The target is a STAS domain-containing protein from Rhodospirillales.

Target sequence: MPLNHTLSRNGNVLTIKLSGDFSFSENMAFRTVVDAVVSSGASSVEVDLTGIGSLDSAALSMLILLRERLAKAGGTLTLVKPPPQVDRILEVVDFGKLFTIVR

Starting minibinder: EDFYFTFFLFLDDDGKEFKLGYEFNIDKNDEEERDEFREIIRYHFYLMKHMFKNRGITKEMKESAEEMWEFFKENFGEDEEVDEFLEFLRSL

The two are predicted to dock like this:
């Protein structure tokens, strides 16, 4: 499944809802999302992982990239609703030390 | 002119063994793709360091990380964060 996204805003929170498979082949598409989100000026950004079927280590690295760029702009990043298969990966890599993860 | 770099990240059902990696297939002569690839590999080293500190490391994982470091140095040159990772890896 190709990676798809939608953006929605509720107050000061911008939510990036992702669906499909998040892999290196989606790098350029995700980079475009990063640029749009950072330039939006949102101070609180959520990445909704409900629709993600799989992700690889490139996807994990791109989430870290988003976090770093938001931090430079004064924003924060939260990961929300990882499905069980994604959540297991997030636990193995101890992403809770890098991100707020809301389940 | 592509270059191919393979790392896999997976767990067995019991969480006892995993491999770090994923597959790259990019045009090494495309500057934009090279810059994106360089950034992703750089953050991949950060991720590997975090995993090794928290989950332990197998010989295969260590060998793969050293190969990735050598690949990075050959293709992108010196990088302070990447060199710090190598020092960390060799301290294990």

All structures and outcomes here are a model's predictions, and none has been tested by experiment.

## Positions 24 and 47

What happens if the binder takes F to I at position 24 and L to R at position 47? Computed binding goes down against the reference, the best design so far, which here is the starting one. The substitutions fall in the second strand and first helix, respectively. Neither design is placed reliably on the target, so contacts cannot explain the drop.

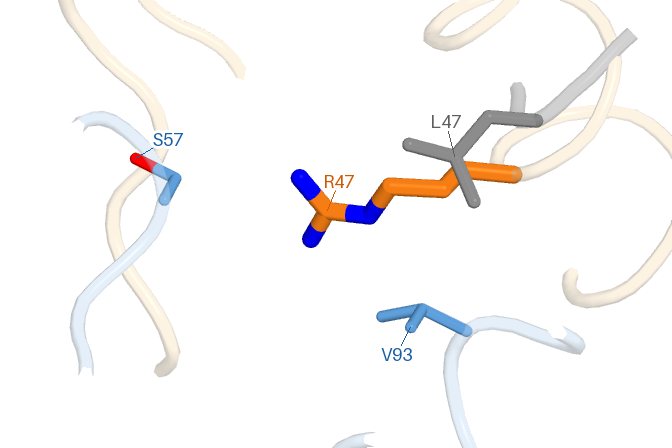
L to R at position 47 near target S57 and V93, with the old binder laid onto the new pose, the old side chain gray, the new one orange and target residues blue. Dashes in these pictures mark polar contacts in a single prediction; some don't hold up in repeat predictions, and the text doesn't count them.

## An acid at position 47

What about L to E at position 47, alone? This is expected to reduce affinity. The binding position stays uncertain, so we can only infer that a negative charge suits this site less well than leucine.

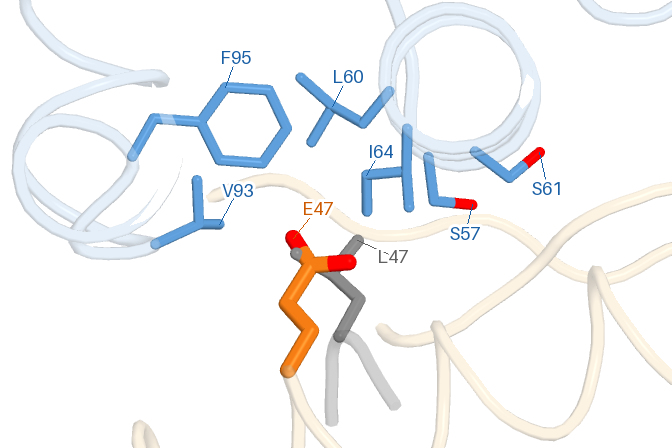
L to E at position 47, with target L60, I64 and F95.

## Positions 36 and 51

How does the helix take E to K at position 36 with M to Q at position 51? The pair is predicted to destabilize the complex. One reverses a charge and the other adds polarity, but without a dependable pose neither can be blamed.

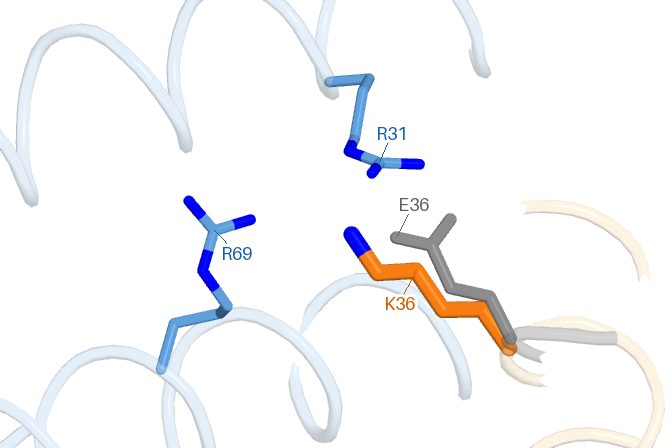
E to K at position 36 near target R31 and R69, with the old binder laid onto the new pose.

## Positions 24 and 46

And F to Y at position 24, with Y to R at position 46? Computed binding hardly moves. The added hydroxyl and positive charge leave the binder's placement unresolved, and the starting design remains the reference.

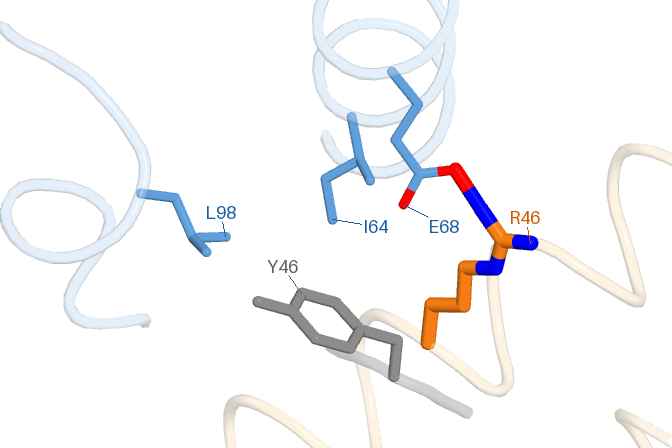
Y to R at position 46, with target I64, E68 and L98.

## A ring at position 36

What does E to F at position 36 do? It is expected to enhance affinity greatly. With glutamate the binder had no settled position, whereas F36, in the first helix, rests against target N27, R31 and L65. The ring probably anchors the helix by covering leucine and the carbon stretches of the polar side chains. This candidate becomes the reference.

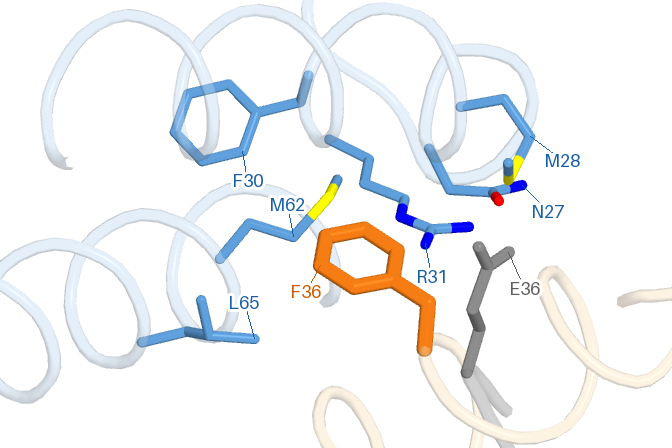
E to F at position 36, with target N27, R31, M62 and L65.

## Positions 11 and 46

What follows from L to Y at position 11 and Y to F at position 46? Predicted affinity is essentially unchanged, and the reference stands. In the first strand, Y11 loses leucine's contact with target V92. F46 still meets target I64 and L98 but lacks the hydroxyl that bonded to R67. A new hydrogen bond from binder R55 to the backbone of target E91 may offset these losses.

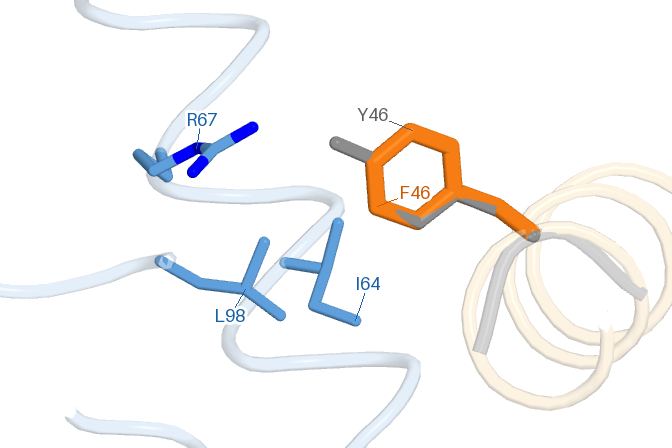
Y to F at position 46, with target I64, R67 and L98.

## Positions 43 and 47

Now what of Y to F at position 43 and L to M at position 47? Computed binding falls sharply. In the reference, Y43 lies across target S61, I64, L65 and E68, while L47 meets L60 and I64. The candidate has no reliable pose at all. Both substitutions are chemically mild, and the contacts do not reveal which matters or why.

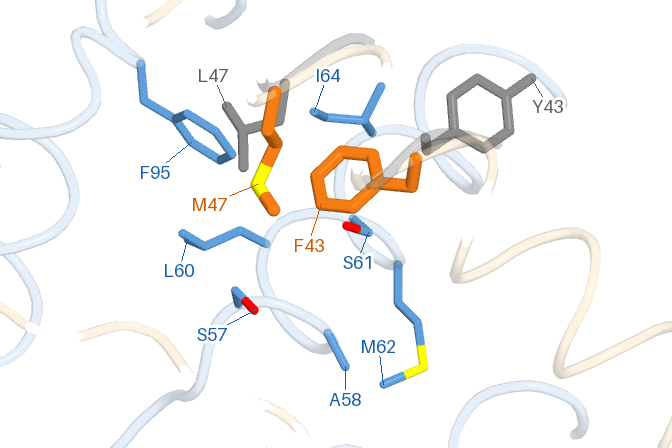
Y to F at position 43 and L to M at position 47, laid onto the earlier design's pose beside target L60, S61 and I64.

## Positions 29 and 46

Where do N to L at position 29 and Y to K at position 46 take us? They are predicted to stabilize the complex, and both pass into the new reference. Loop residue L29 grazes target F24, where asparagine made no lasting contact, while K46 gives up tyrosine's contacts with target I64, L98 and R67.

Binder R55 gains a hydrogen bond to the backbone of target E91, but that also appeared earlier without a net benefit. With binder I26 and E32 each losing a contact too, the gain has no clear structural explanation.

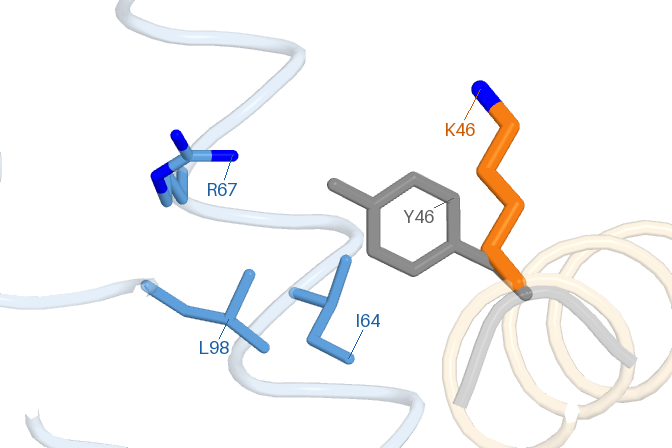
Y to K at position 46, with target I64, R67 and L98.

## Positions 22 and 37

How do Y to F at position 22 and F to H at position 37 fare? The candidate is expected to reduce affinity. On the second strand, F22 keeps target F24 and A58 and trades S57 for D56. On the helix, H37 still touches target F24 and adds a hydrogen bond to N27. That bond may not repay putting a polar ring against a hydrophobic one, though binder F36 also loses target M62 and neither substitution is isolated.

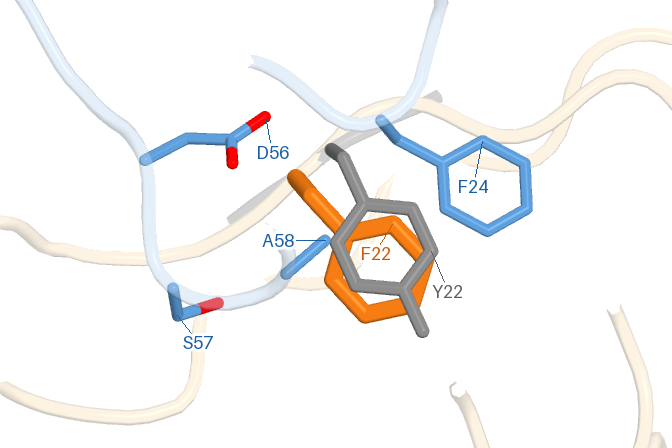
Y to F at position 22, with target F24, D56, S57 and A58.

## Positions 22 and 33

Suppose we make Y to T at position 22 and E to M at position 33? Computed binding goes down. T22 forms a hydrogen bond to target D56 and keeps A58, but no longer reaches target F24 or S57. M33 touches target M28, as glutamate did. The lost aromatic contact is a plausible cause.

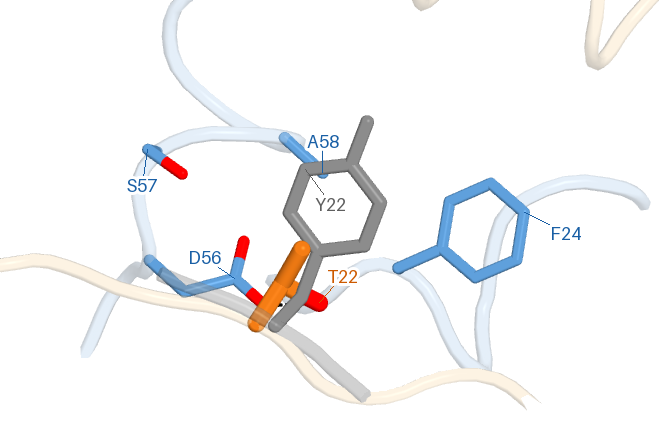
Y to T at position 22, with target F24, D56, S57 and A58.

## Positions 32 and 50

What comes of E to R at position 32 with H to F at position 50? Predicted affinity stays about level, so neither is kept. R32 forfeits glutamate's salt bridge to target R31. At the helix's other end, F50 loses histidine's hydrogen bonds to the backbone of target V93 and D94, but adds K97 to its contacts with D94 and L98. Broader nonpolar contact may balance the polar losses.

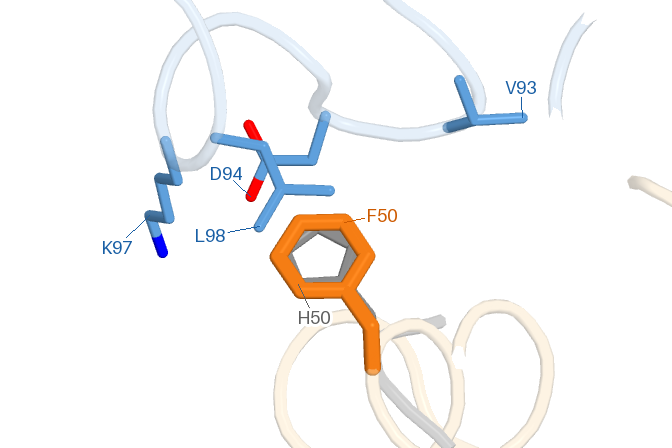
H to F at position 50, with target V93, D94, K97 and L98.

## Positions 29 and 43

What if we combine L to H at position 29 with Y to D at position 43? The complex is predicted to be strongly destabilized. H29 loses the light touch on target F24. D43 retains only target L65 from tyrosine's contacts and brings its negative charge close to E68. Repulsion is a likely contributor, although the two substitutions cannot be separated.

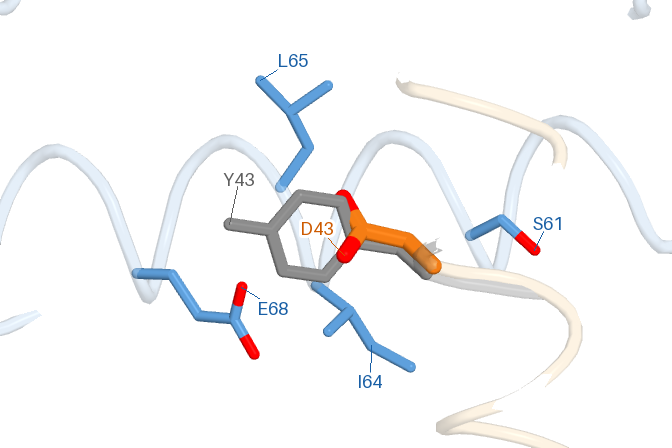
Y to D at position 43, with target S61, I64, L65 and E68.

## Positions 18 and 36

How does the binder respond to F to A at position 18 and F to S at position 36? A large reduction in affinity is expected. A18, on the second strand, loses target I89 and V92. S36 makes a hydrogen bond to target N27, where the ring spanned N27, R31, M62 and L65. New salt bridges from binder D13 and E39 to target R88 and R31, respectively, apparently cannot replace two buried rings.

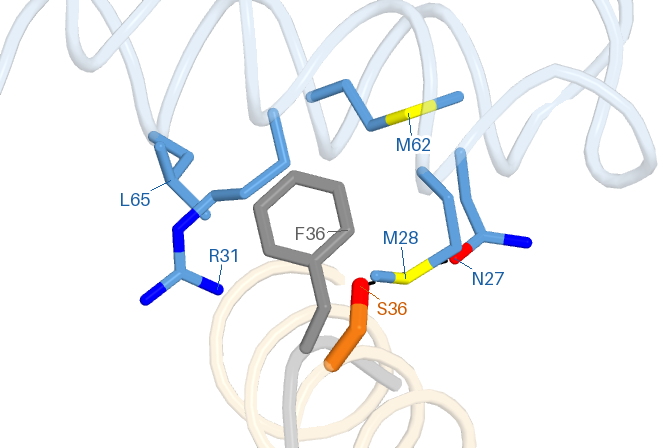
F to S at position 36, with target N27, R31, M62 and L65.

## Positions 11 and 44

What is the effect of L to I at position 11 and H to F at position 44? Computed binding declines. I11 loses contact with target V92. F44 keeps the backbone hydrogen bond to target S61, but loses histidine's side-chain bond to it and the contact with S57. These serines probably prefer a polar partner.

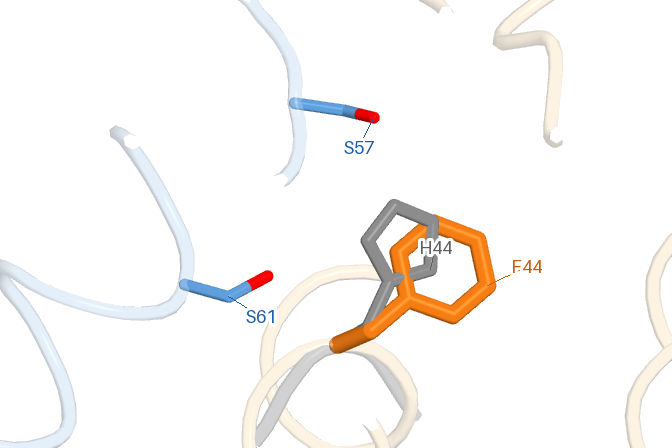
H to F at position 44, with target S57 and S61.

## Positions 40 and 44

And if H to F at position 44 comes with I to T at position 40? Computed binding drops steeply. F44 loses the same serine contacts. T40, smaller and more polar, keeps target M62 and gains S61 but lets go of target F24 and A58. The larger fall than in the previous candidate suggests that hydrophobic bulk matters at position 40.

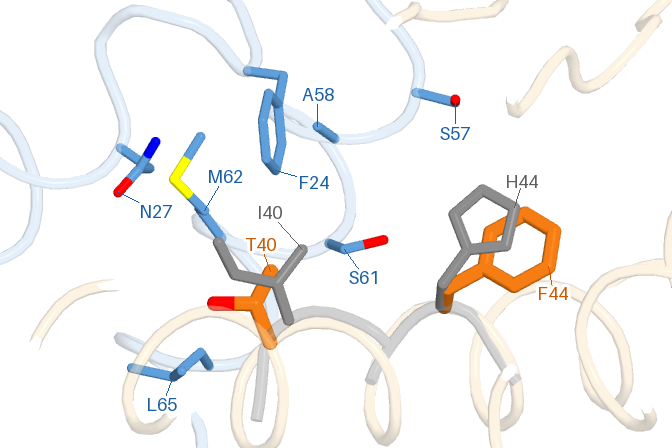
I to T at position 40 and H to F at position 44, with target F24, S57, A58, S61 and M62.

## A branch at position 51

Does M to I at position 51 make a difference? No appreciable change in affinity is predicted. Both side chains reach from the helix to target V93, which seems to accept either hydrophobic shape. The reference keeps methionine.

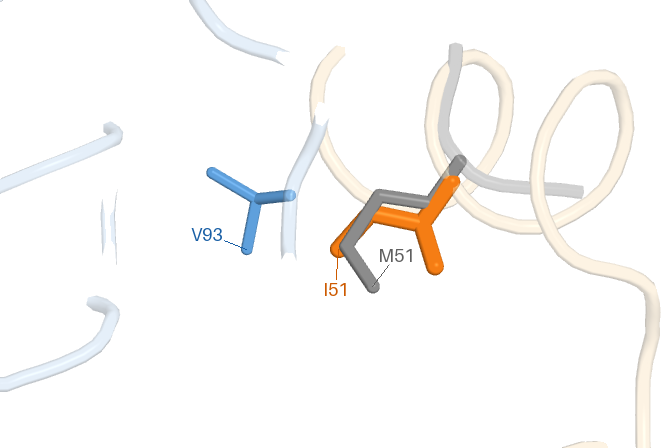
M to I at position 51, with target V93.

## Serine at position 43

What about Y to S at position 43? Computed binding holds roughly steady, and the reference keeps tyrosine. S43 still touches target S61, I64 and L65, losing only E68, while other contacts shift, with binder L47 gaining target F95. The ring therefore seems dispensable, which points to charge more than size as aspartate's likely problem here.

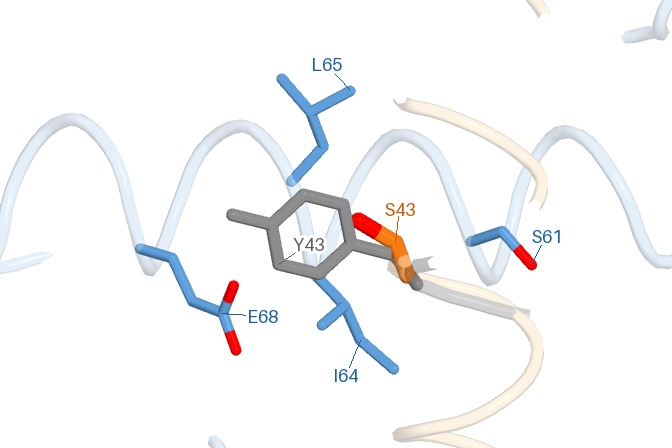
Y to S at position 43, with target S61, I64, L65 and E68.

## Positions 13 and 22

What do D to F at position 13 and Y to F at position 22 bring? Together they are expected to enhance affinity, and both are kept. On the first strand, aspartate only brushed target V92, whereas F13 lies against R88, I89 and V92. F22 preserves tyrosine's contacts with target F24, S57 and A58, and binder H44 gains a hydrogen bond to S57. The new hydrophobic cover from F13 is the likeliest explanation, though it is never tested alone.

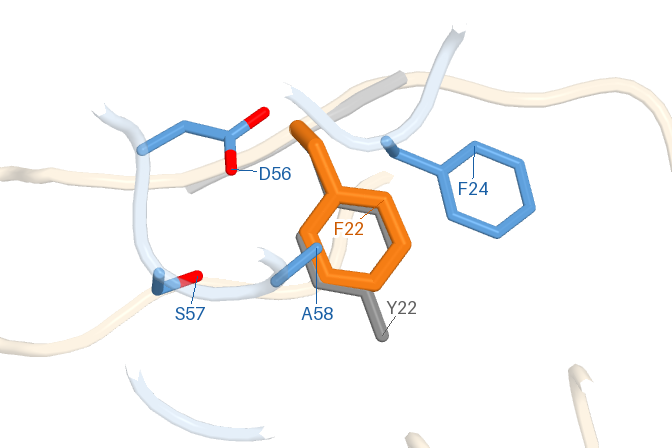
Y to F at position 22, with target F24, D56, S57 and A58.

## What the target wants

That last candidate is the best overall, carrying F13, F22, L29, F36 and K46. Its computed binding is far above that of the starting design, and its interface is predicted with confidence.

Final sequence: EDFYFTFFLFLDFDGKEFKLGFEFNIDKLDEEERDFFREIIRYHFKLMKHMFKNRGITKEMKESAEEMWEFFKENFGEDEEVDEFLEFLRSL

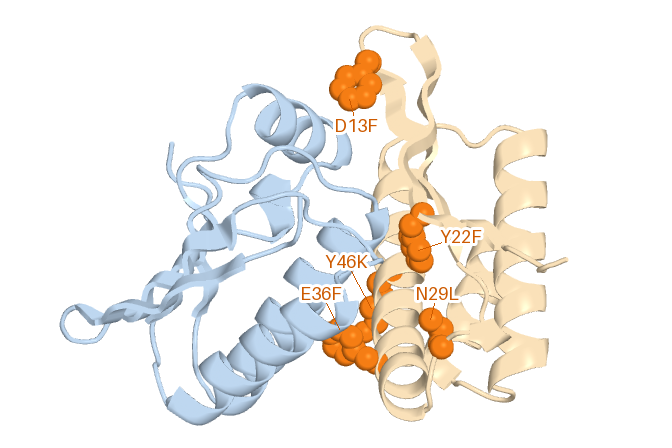
The whole final complex, with the target pale blue, the binder pale orange and side chains that differ from the start as orange spheres.

The predictions favor a helix and neighboring strands that cover the target's hydrophobic patches. The clearest preference is phenylalanine at binder position 36, against target N27, R31, M62 and L65. With less certainty, since these were changed in pairs, they favor rings at binder positions 22 and 37 and isoleucine at 40 around target F24, a ring at 13 over target R88, I89 and V92, and leucine at 47 against target L60, I64 and F95.

Among polar contacts, they favor binder H44 beside target S57 and S61. There appears to be more freedom at binder position 43, which accepts tyrosine or serine, at 51, which accepts methionine or isoleucine, and at 46, which need not touch the target.

The predictions argue against an acid at binder position 43, near target E68, or at 47, and against trading a well-seated hydrophobic side chain for a small polar one, even when that adds a hydrogen bond.